User: The target is an MD-2-related lipid-recognition domain-containing protein from Dinophyceae, possibly just one domain of it.

Target sequence: MPGAFGLILWVSALAAHASAHEAVKLSWQDCGLLADEKGIELLDYTHEPDPIVLGEPYVITRRFRSLLDRPIQNLTETFQSYNRTAPATWTPTFAGGPFSRCGREQYQTRCPLQPKEEFACHEHHPATHVTGAGTHRAVEHYFADGTFVGCAVVVYQYTAPDPILTLL

Starting minibinder: MSKAERAYKALKKFYDNGEYRKVDAKASAVIYAIKKELTEEQFSKLQEANIQFLFLWYDDPDDEEGYKKIAKEFLDIFKEILKENKK

Computed backbone of the complex, before any changes:
């Protein structure tokens, strides 16, 4: 009884589904069309590790390109974070900023940022501050000298740590 | 001894040893681990205290006295929760 609906197709789908649960990767999108002046393009956004483990250090890396013909003297960011509390529901958790990204390790060089420059932001977080495992979302707004120039939406994962129980 | 009580003692030991950043490092995972022992109000109070570590890190990550102050407030809230749960 060999058919396309045979055991091979269904077994493969189940195995892929189970593996996807444990390997959900961060996704991001550039929402910069919402900016007052589209002055920054998001090129990449990663977490290490992905997923982030509650209670463990992690690194956020973003890569950008300035689309501006002028330098950026001070780059600042604001954000709003969310938990997924139902399949189609994002519940706000906390917001922060504005925080300057100049003079911090994540930019490697001092501001100003040059016109048309590609640059990276590395945030080496020594601690987590989210208290729920599961799916989270952040909306990040970027300001060049007070002008809203860029936006990112990121969806990402936190997992519960088994090692935290050994500390208790 | 409950999980919450063991967690409090572990974090208090870090604080008493002057290891305030270790209180920060573990606070979110501790809150997650003991969430079922907390009311919504208790959870909210503890998390509000925890998030102050993040804001300090953004503002002045070298402020050791700030880490001490936030760690103390976090542990004081945690201690009060343990007292409430014993009643």
């Amino acid at each position: 009884m060999p058919g396309a609906f045979g055991l091979i197709l269904w077994v493969s789908a189940l195995a892929a589904h189970a593996s996807a649960h444990e390997a959900v990767k961060l996704s991001w999108q550039d929402c910069g069309l919402l900016a007052d002046e589209k002055g920054i393009e998001l090129l990449d956004y990663t977490h290490e590790p992905d997923p982030i483990v509650l209670g463990e250090p992690y690194v956020i890396t973003r890569r950008f390109r300035s689309l501006l013909d002028r330098p950026i003297q001070n780059l600042t960011e604001t954000f709003q974070s969310y938990n997924r509390t139902a399949p189609a529901t994002w519940t706000p958790t906390f917001a922060g900023g504005p925080f300057s990204r100049c003079g911090r390790e994540q930019y490697q060089t001092r501001c100003p940022l040059q016109p048309k420059e590609e640059f990276a932001c590395h945030e080496h977080h020594p601690a987590t501050h989210v208290t729920g495992a599961g799916t989270h979302r952040a909306v990040e707004h970027y300001f060049a000298d007070g002008t809203f120039v860029g936006c990112a939406v990121v969806v990402y994962q936190y997992t519960a740590p088994d090692p935290i129980l050994t500390l208790l | 001894m409950s999980k919450a009580e063991r967690a409090y003692k572990a974090l208090k030991k870090f604080y008493d040893n002057g290891e305030y950043r270790k209180v920060d490092a573990k606070a979110s995972a501790v809150i997650y681990a003991i969430k079922k022992e907390l009311t919504e109000e208790q959870f909210s109070k503890l998390q509000e205290a925890n998030i102050q570590f993040l804001f300090l890190w953004y503002d002045d990550p070298d402020d050791e006295e700030g880490y001490k102050k936030i760690a103390k407030e976090f542990l004081d809230i945690f201690k009060e929760i343990l007292k409430e749960n014993k009643k």

All structures and binding outcomes here are computed, not measured.

Binder R6, in helix 1, rests against the target's L168. How does R6→L alter the interaction?

Model: The predicted interaction is essentially unaltered, so the starting design remains the incumbent. Leucine makes no consistent target contact, which suggests that the arginine's touch contributes little.

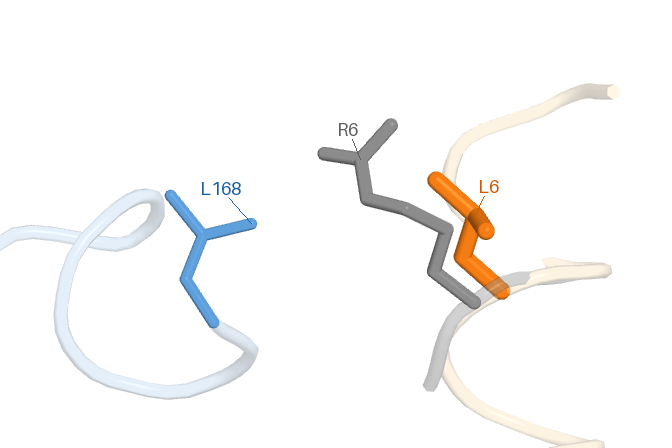
R6→L beside target L168, with the old side chain gray, the new one orange and target residues blue. The close-ups each come from a single predicted structure, whose polar contacts are dashed; the description keeps to bonds found in a majority of the models.

User: Next door, binder A7 only grazes target L168. Does A7→L weaken or strengthen binding?

Model: It strengthens predicted binding, and this variant becomes the incumbent. L7 lies against the target's L167 and L168. The longer nonpolar side chain probably covers greasy surface that alanine can hardly reach.

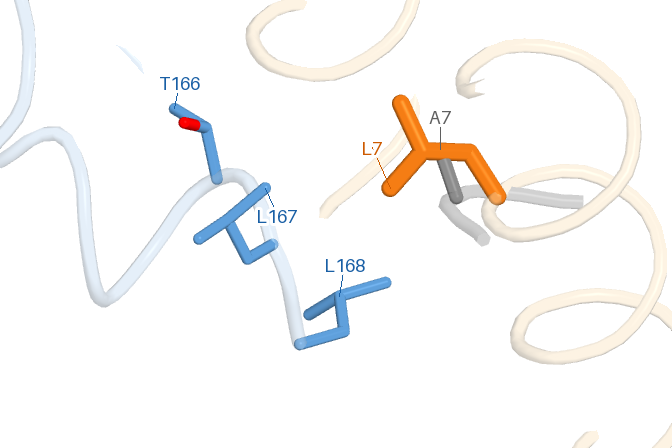
A7→L with target T166, L167 and L168.

User: In helix 3, binder F55 contacts target G96 and F99, while W57 spans Q106, Y107 and E123 through P126. Is binding worse or better with F55→W/W57→Y?

Model: Much worse in the prediction, so both swaps are dropped. W55 adds target F79. Y57 hydrogen-bonds to the backbone of target H124 but loses E123 and P126, and binder L54 leaves target F94. The smaller ring at 57 may cover too little, or the larger one at 55 may shift the helix; this pair cannot separate them.

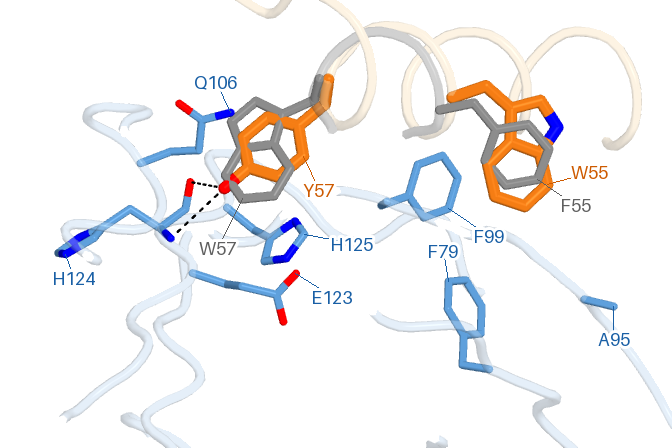
F55→W/W57→Y with target F79, F99, Q106 and E123 through H125.

User: Also in helix 3, binder F43 touches target T131, and I51 touches F94 and H129. Would F43→E/I51→L strengthen the grip?

Model: Yes, the modelled grip strengthens, and both swaps enter the incumbent. E43 only brushes T131, L51 keeps F94, and binder K35 gains a hydrogen bond to the T131 backbone, though W57 and Y58 shed some contacts. Glutamate may suit a polar edge, and leucine generally favors helices more than isoleucine does, but neither can take the credit alone.

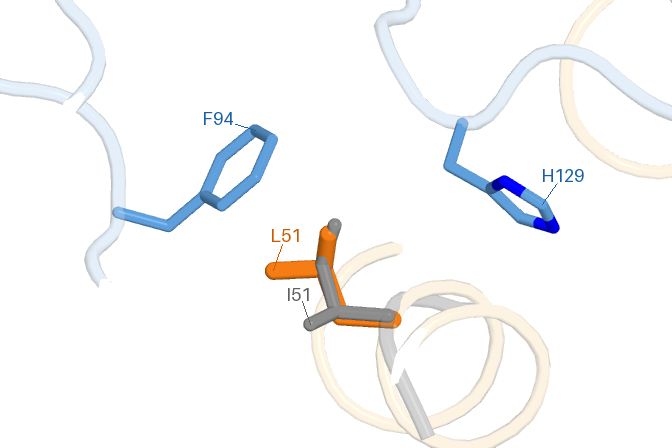
I51→L with target F94 and H129.

User: Binder I31, in helix 2, sits against target T131. What does I31→E do to the interaction?

Model: The predicted interaction is greatly diminished, and I31 stays. The variant has no reliable placement on the target, so its contacts cannot be read. Plausibly, a charge is costly where isoleucine makes a sheltered nonpolar contact.

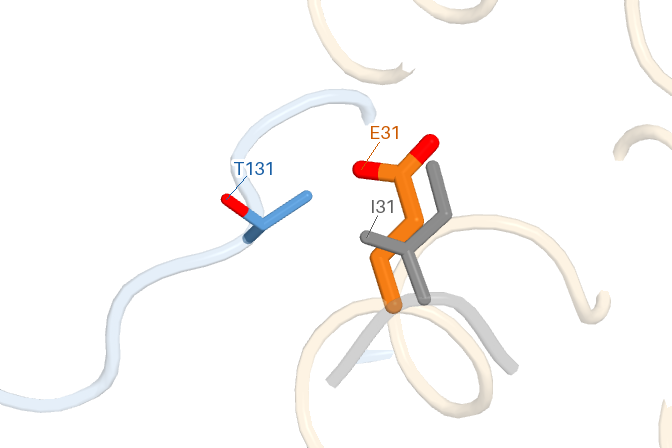
I31→E beside target T131.

User: Binder Y58, in helix 3, contacts target F79 and F99, and its backbone hydrogen-bonds to R104. Does Y58→M weaken or strengthen binding?

Model: Neither; predicted binding is steady, and the incumbent keeps Y58. Methionine reaches both phenylalanines, while the backbone bond moves to target Y107. Nonpolar bulk seems to matter more here than the ring or its hydroxyl.

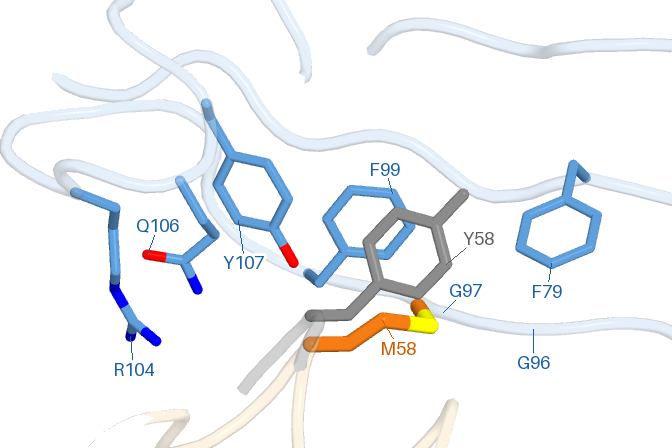
Y58→M with target F79, F99, R104 and Y107.

User: Binder Q47, in helix 3, hydrogen-bonds to the backbone of target H129. Is binding worse or better with Q47→E?

Model: The computed binding is about the same, so Q47 stays. E47 bonds to target T131 instead, and binder N50 picks up the H129 backbone, while binder A29 and Y32 lose target P161. The polar network apparently rearranges without net benefit.

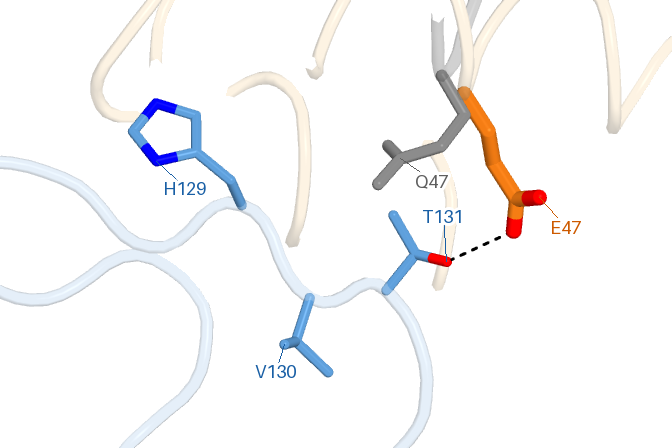
Q47→E with target H129, V130 and T131.

User: In the incumbent, binder F55 only skims target A95, G96 and F99. Would F55→R tighten the grip?

Model: No, predicted binding stays roughly where it was, and F55 is kept. R55 leans on target F94, and binder Y58 gains F94 and a hydrogen bond to E123. Position 55 probably lies at the rim, where arginine's charge can stay in water.

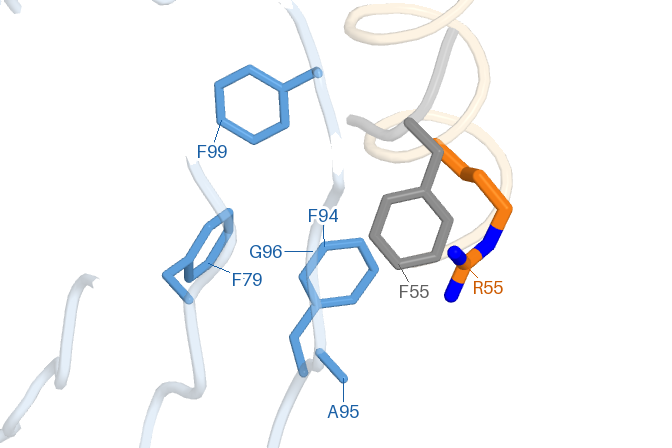
F55→R with target F79, F94, A95, G96 and F99.

User: Binder L54, in helix 3, lies against target F94 and H129. How does L54→E change the interaction?

Model: It is sharply diminished in the model, and leucine stays. E54 still touches both residues, but binder K35 loses its bond to the target T131 backbone. Touching the same neighbors is evidently not enough: a carboxylate against F94 likely gives up water without compensation.

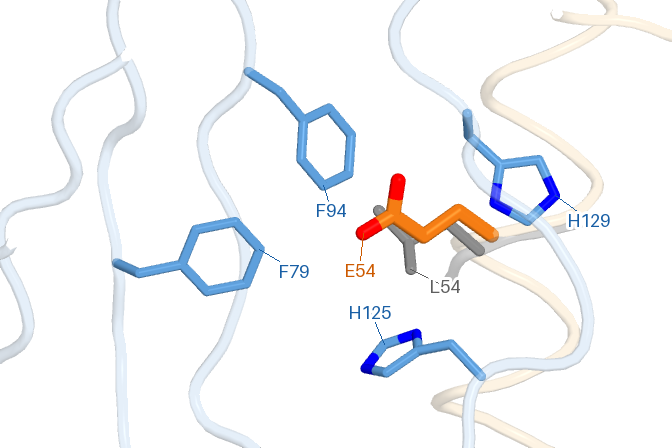
L54→E with target F79, F94, H125 and H129.

User: Binder Y32, in helix 2, covers the target's own L54, along with T131, G132, A160 and P161. Does Y32→E weaken or strengthen binding?

Model: It weakens predicted binding greatly, so Y32 stays. E32 retains target L54 and hydrogen-bonds to the A133 backbone, but loses the other contacts. Binder K35 and Q47 also lose their bonds to the target's backbone. A new hydrogen bond seems a poor trade for a broad ring over a largely nonpolar patch.

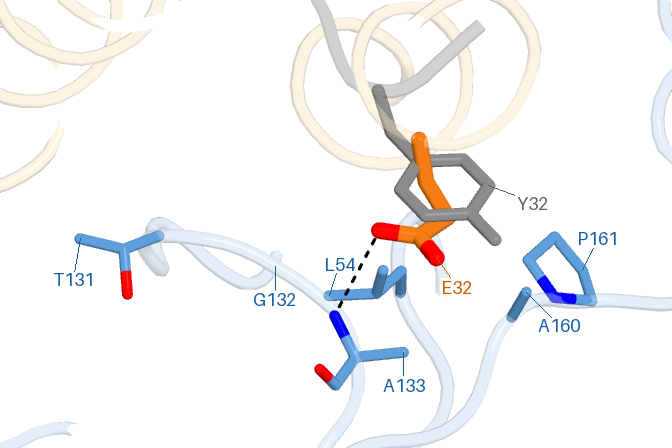
Y32→E with target L54, T131 through A133, A160 and P161.

User: Binder F53, in helix 3, makes only glancing contact with target H129. Is binding worse or better with F53→L?

Model: It is predicted to be far worse, with no dependable binding arrangement, and F53 is retained. So faint a contact does not explain this. The ring may support the binder's own fold or position neighboring side chains.

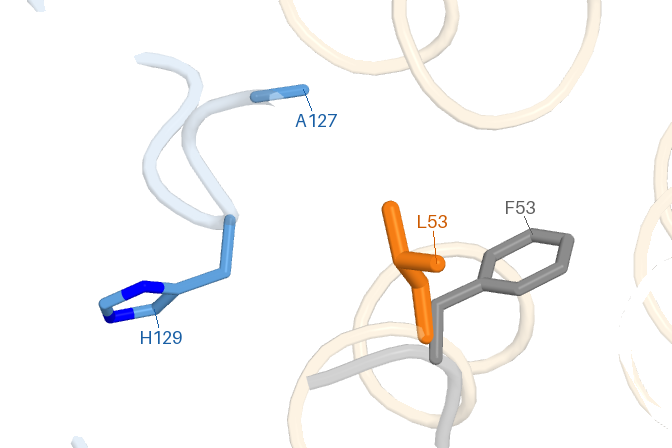
F53→L with target A127 and H129.

User: Binder D59, at the end of helix 3, just brushes target F99. Would D59→H strengthen the grip?

Model: No, the modelled grip weakens greatly, and D59 stays. The H59 backbone bonds to target R104, but farther away binder S28 and K35 lose their hydrogen bonds to target T128 and T131. The local contacts offer no clear cause; aspartate may stabilize the helix end or suit the positive charge of nearby target R104.

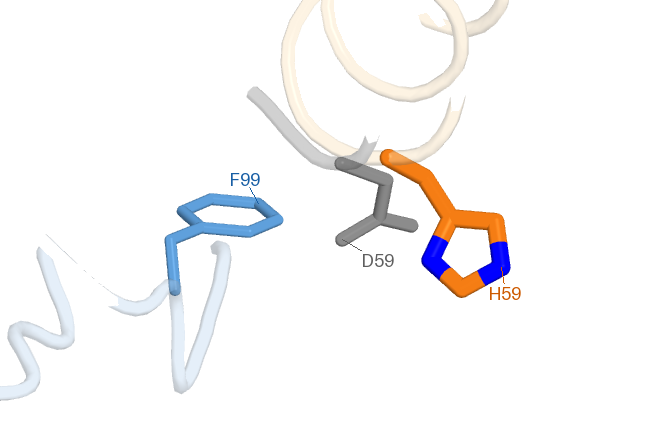
D59→H beside target F99.

User: Binder L51 touches target F94, and binder L54 touches F94 and H129. What does L51→I/L54→Y do to the interaction?

Model: The predicted interaction is diminished, and both leucines stay. I51 keeps F94, while Y54 keeps its partners and adds target F79, which binder Y58 loses. Tyrosine may be crowding its neighbor, but the return to isoleucine at 51 could also contribute.

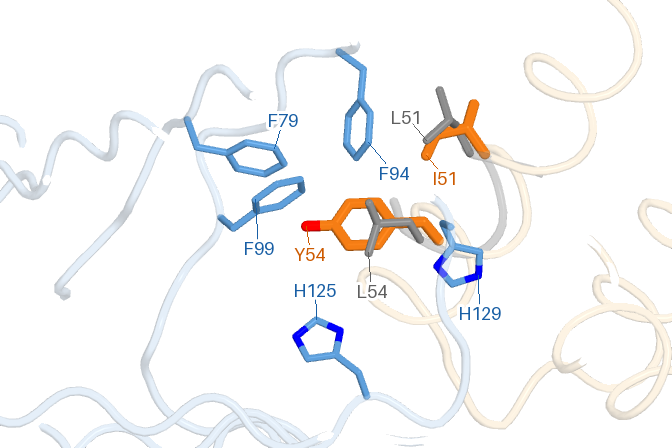
L51→I/L54→Y with target F79, F94, F99, H125 and H129.

User: Binder E43 is in light contact with target T131. Does E43→R weaken or strengthen binding?

Model: Neither; the prediction holds steady, and E43 remains. Arginine touches T131 just as lightly, and binder K35 loses its bond to that residue's backbone. Tolerating either charge suggests an exposed position, and argues against negative charge explaining the earlier gain from F43→E/I51→L.

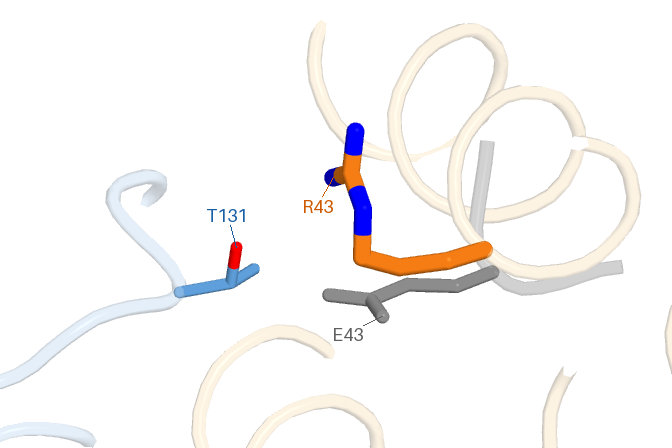
E43→R beside target T131.

User: Binder N50, in helix 3, hardly reaches target H129 and T131. Is binding worse or better with N50→M?

Model: Better, as predicted, making this variant the incumbent. M50 settles against target H129 and V130, and binder E43 gains a hydrogen bond to T131, although binder S28 and Y32 lose contact with H129 and T131, respectively. The long, flexible nonpolar side chain probably fills space that asparagine leaves open along this loop.

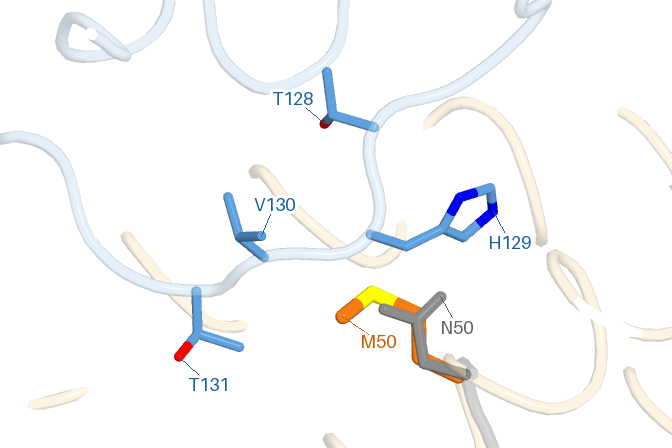
N50→M with target T128 through T131.

User: Binder K9, in helix 1, has no lasting target contact, and Q47 now rests on target T131. Would K9→N/Q47→H strengthen the grip?

Model: No, expected binding stays about level, and neither swap is kept. N9 remains off the interface, while H47 touches T131 and hydrogen-bonds to the target H129 backbone. Together with Q47→E, this suggests that several polar side chains can serve at 47.

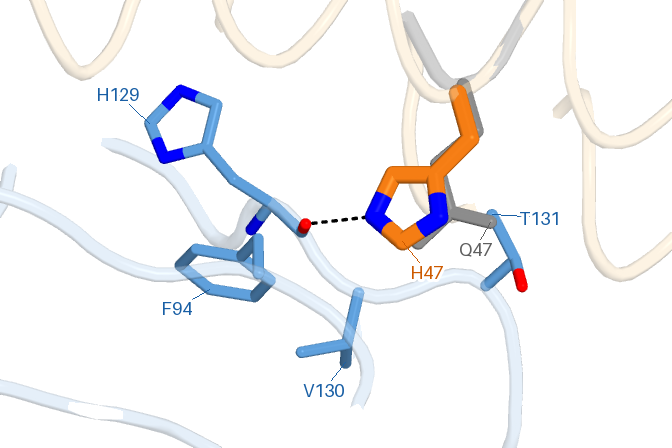
Q47→H with target F94 and H129 through T131.

User: Binder F53 skims target H129, while Y58 contacts F79 and F99 and bonds through its backbone to Y107. How does F53→Y/Y58→R alter the interaction?

Model: The computed interaction is greatly diminished, with no trustworthy placement on the target, so the incumbent stands. Either swap could be responsible: position 53 has already proved sensitive, and arginine at 58 would bring charge to a patch that accepts tyrosine or methionine.

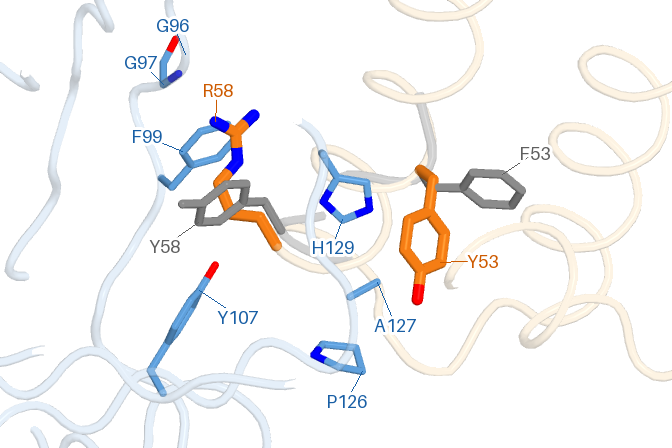
F53→Y/Y58→R laid onto the incumbent's pose, with target F99, Y107, P126, A127 and H129.

User: Binder S2, in a loop at the start of the chain, makes no regular target contact. Does S2→T weaken or strengthen binding?

Model: Neither; predicted binding is steady, and S2 stays. Threonine does not engage the target either, as fits a conservative swap outside the interface.

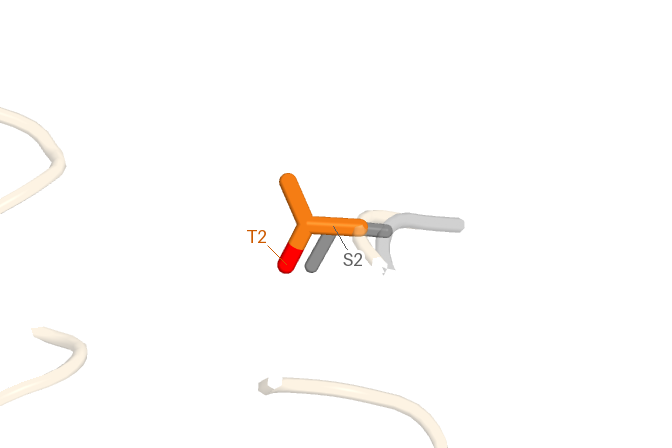
S2→T, with no target residue close enough to draw.

User: Which design is best overall?

Model: The incumbent carrying A7→L/F43→E/N50→M/I51→L. Its predicted binding is far better than the starting design's, and its interface is modelled with confidence.

Its sequence: MSKAERLYKALKKFYDNGEYRKVDAKASAVIYAIKKELTEEQESKLQEAMLQFLFLWYDDPDDEEGYKKIAKEFLDIFKEILKENKK

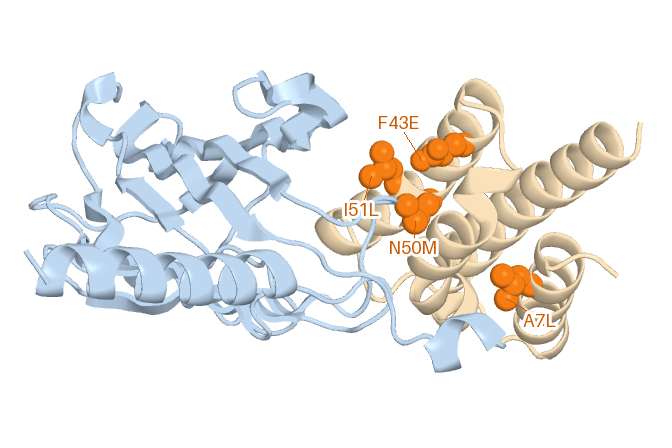
The whole final complex, with the target pale blue, the binder pale orange and side chains that differ from the start as orange spheres.

User: What does this target want from a binder?

Model: The predictions favor nonpolar coverage with a polar rim. On binder helix 3, that means leucines at 51 and 54 against target F94, methionine at 50 against H129 and V130, and tyrosine or methionine at 58 against F79 and F99. W57 spreads over target Q106, Y107 and E123 through P126, though it is never swapped alone.

On helix 2, they favor I31 against target T131 and the ring of Y32 over target L54, A160 and P161. On helix 1, leucine at 7 reaches target L168. Binder D24, S28, K35 and E43 supply hydrogen bonds to the target's T128 through T131 loop, while positions 43, 47 and 55 tolerate charged side chains.

The predictions disfavor glutamate at binder 31, 32 and 54, and possibly extra bulk at 54. They also favor leaving F53 and D59 alone, since replacing either is costly despite its faint contact with the target.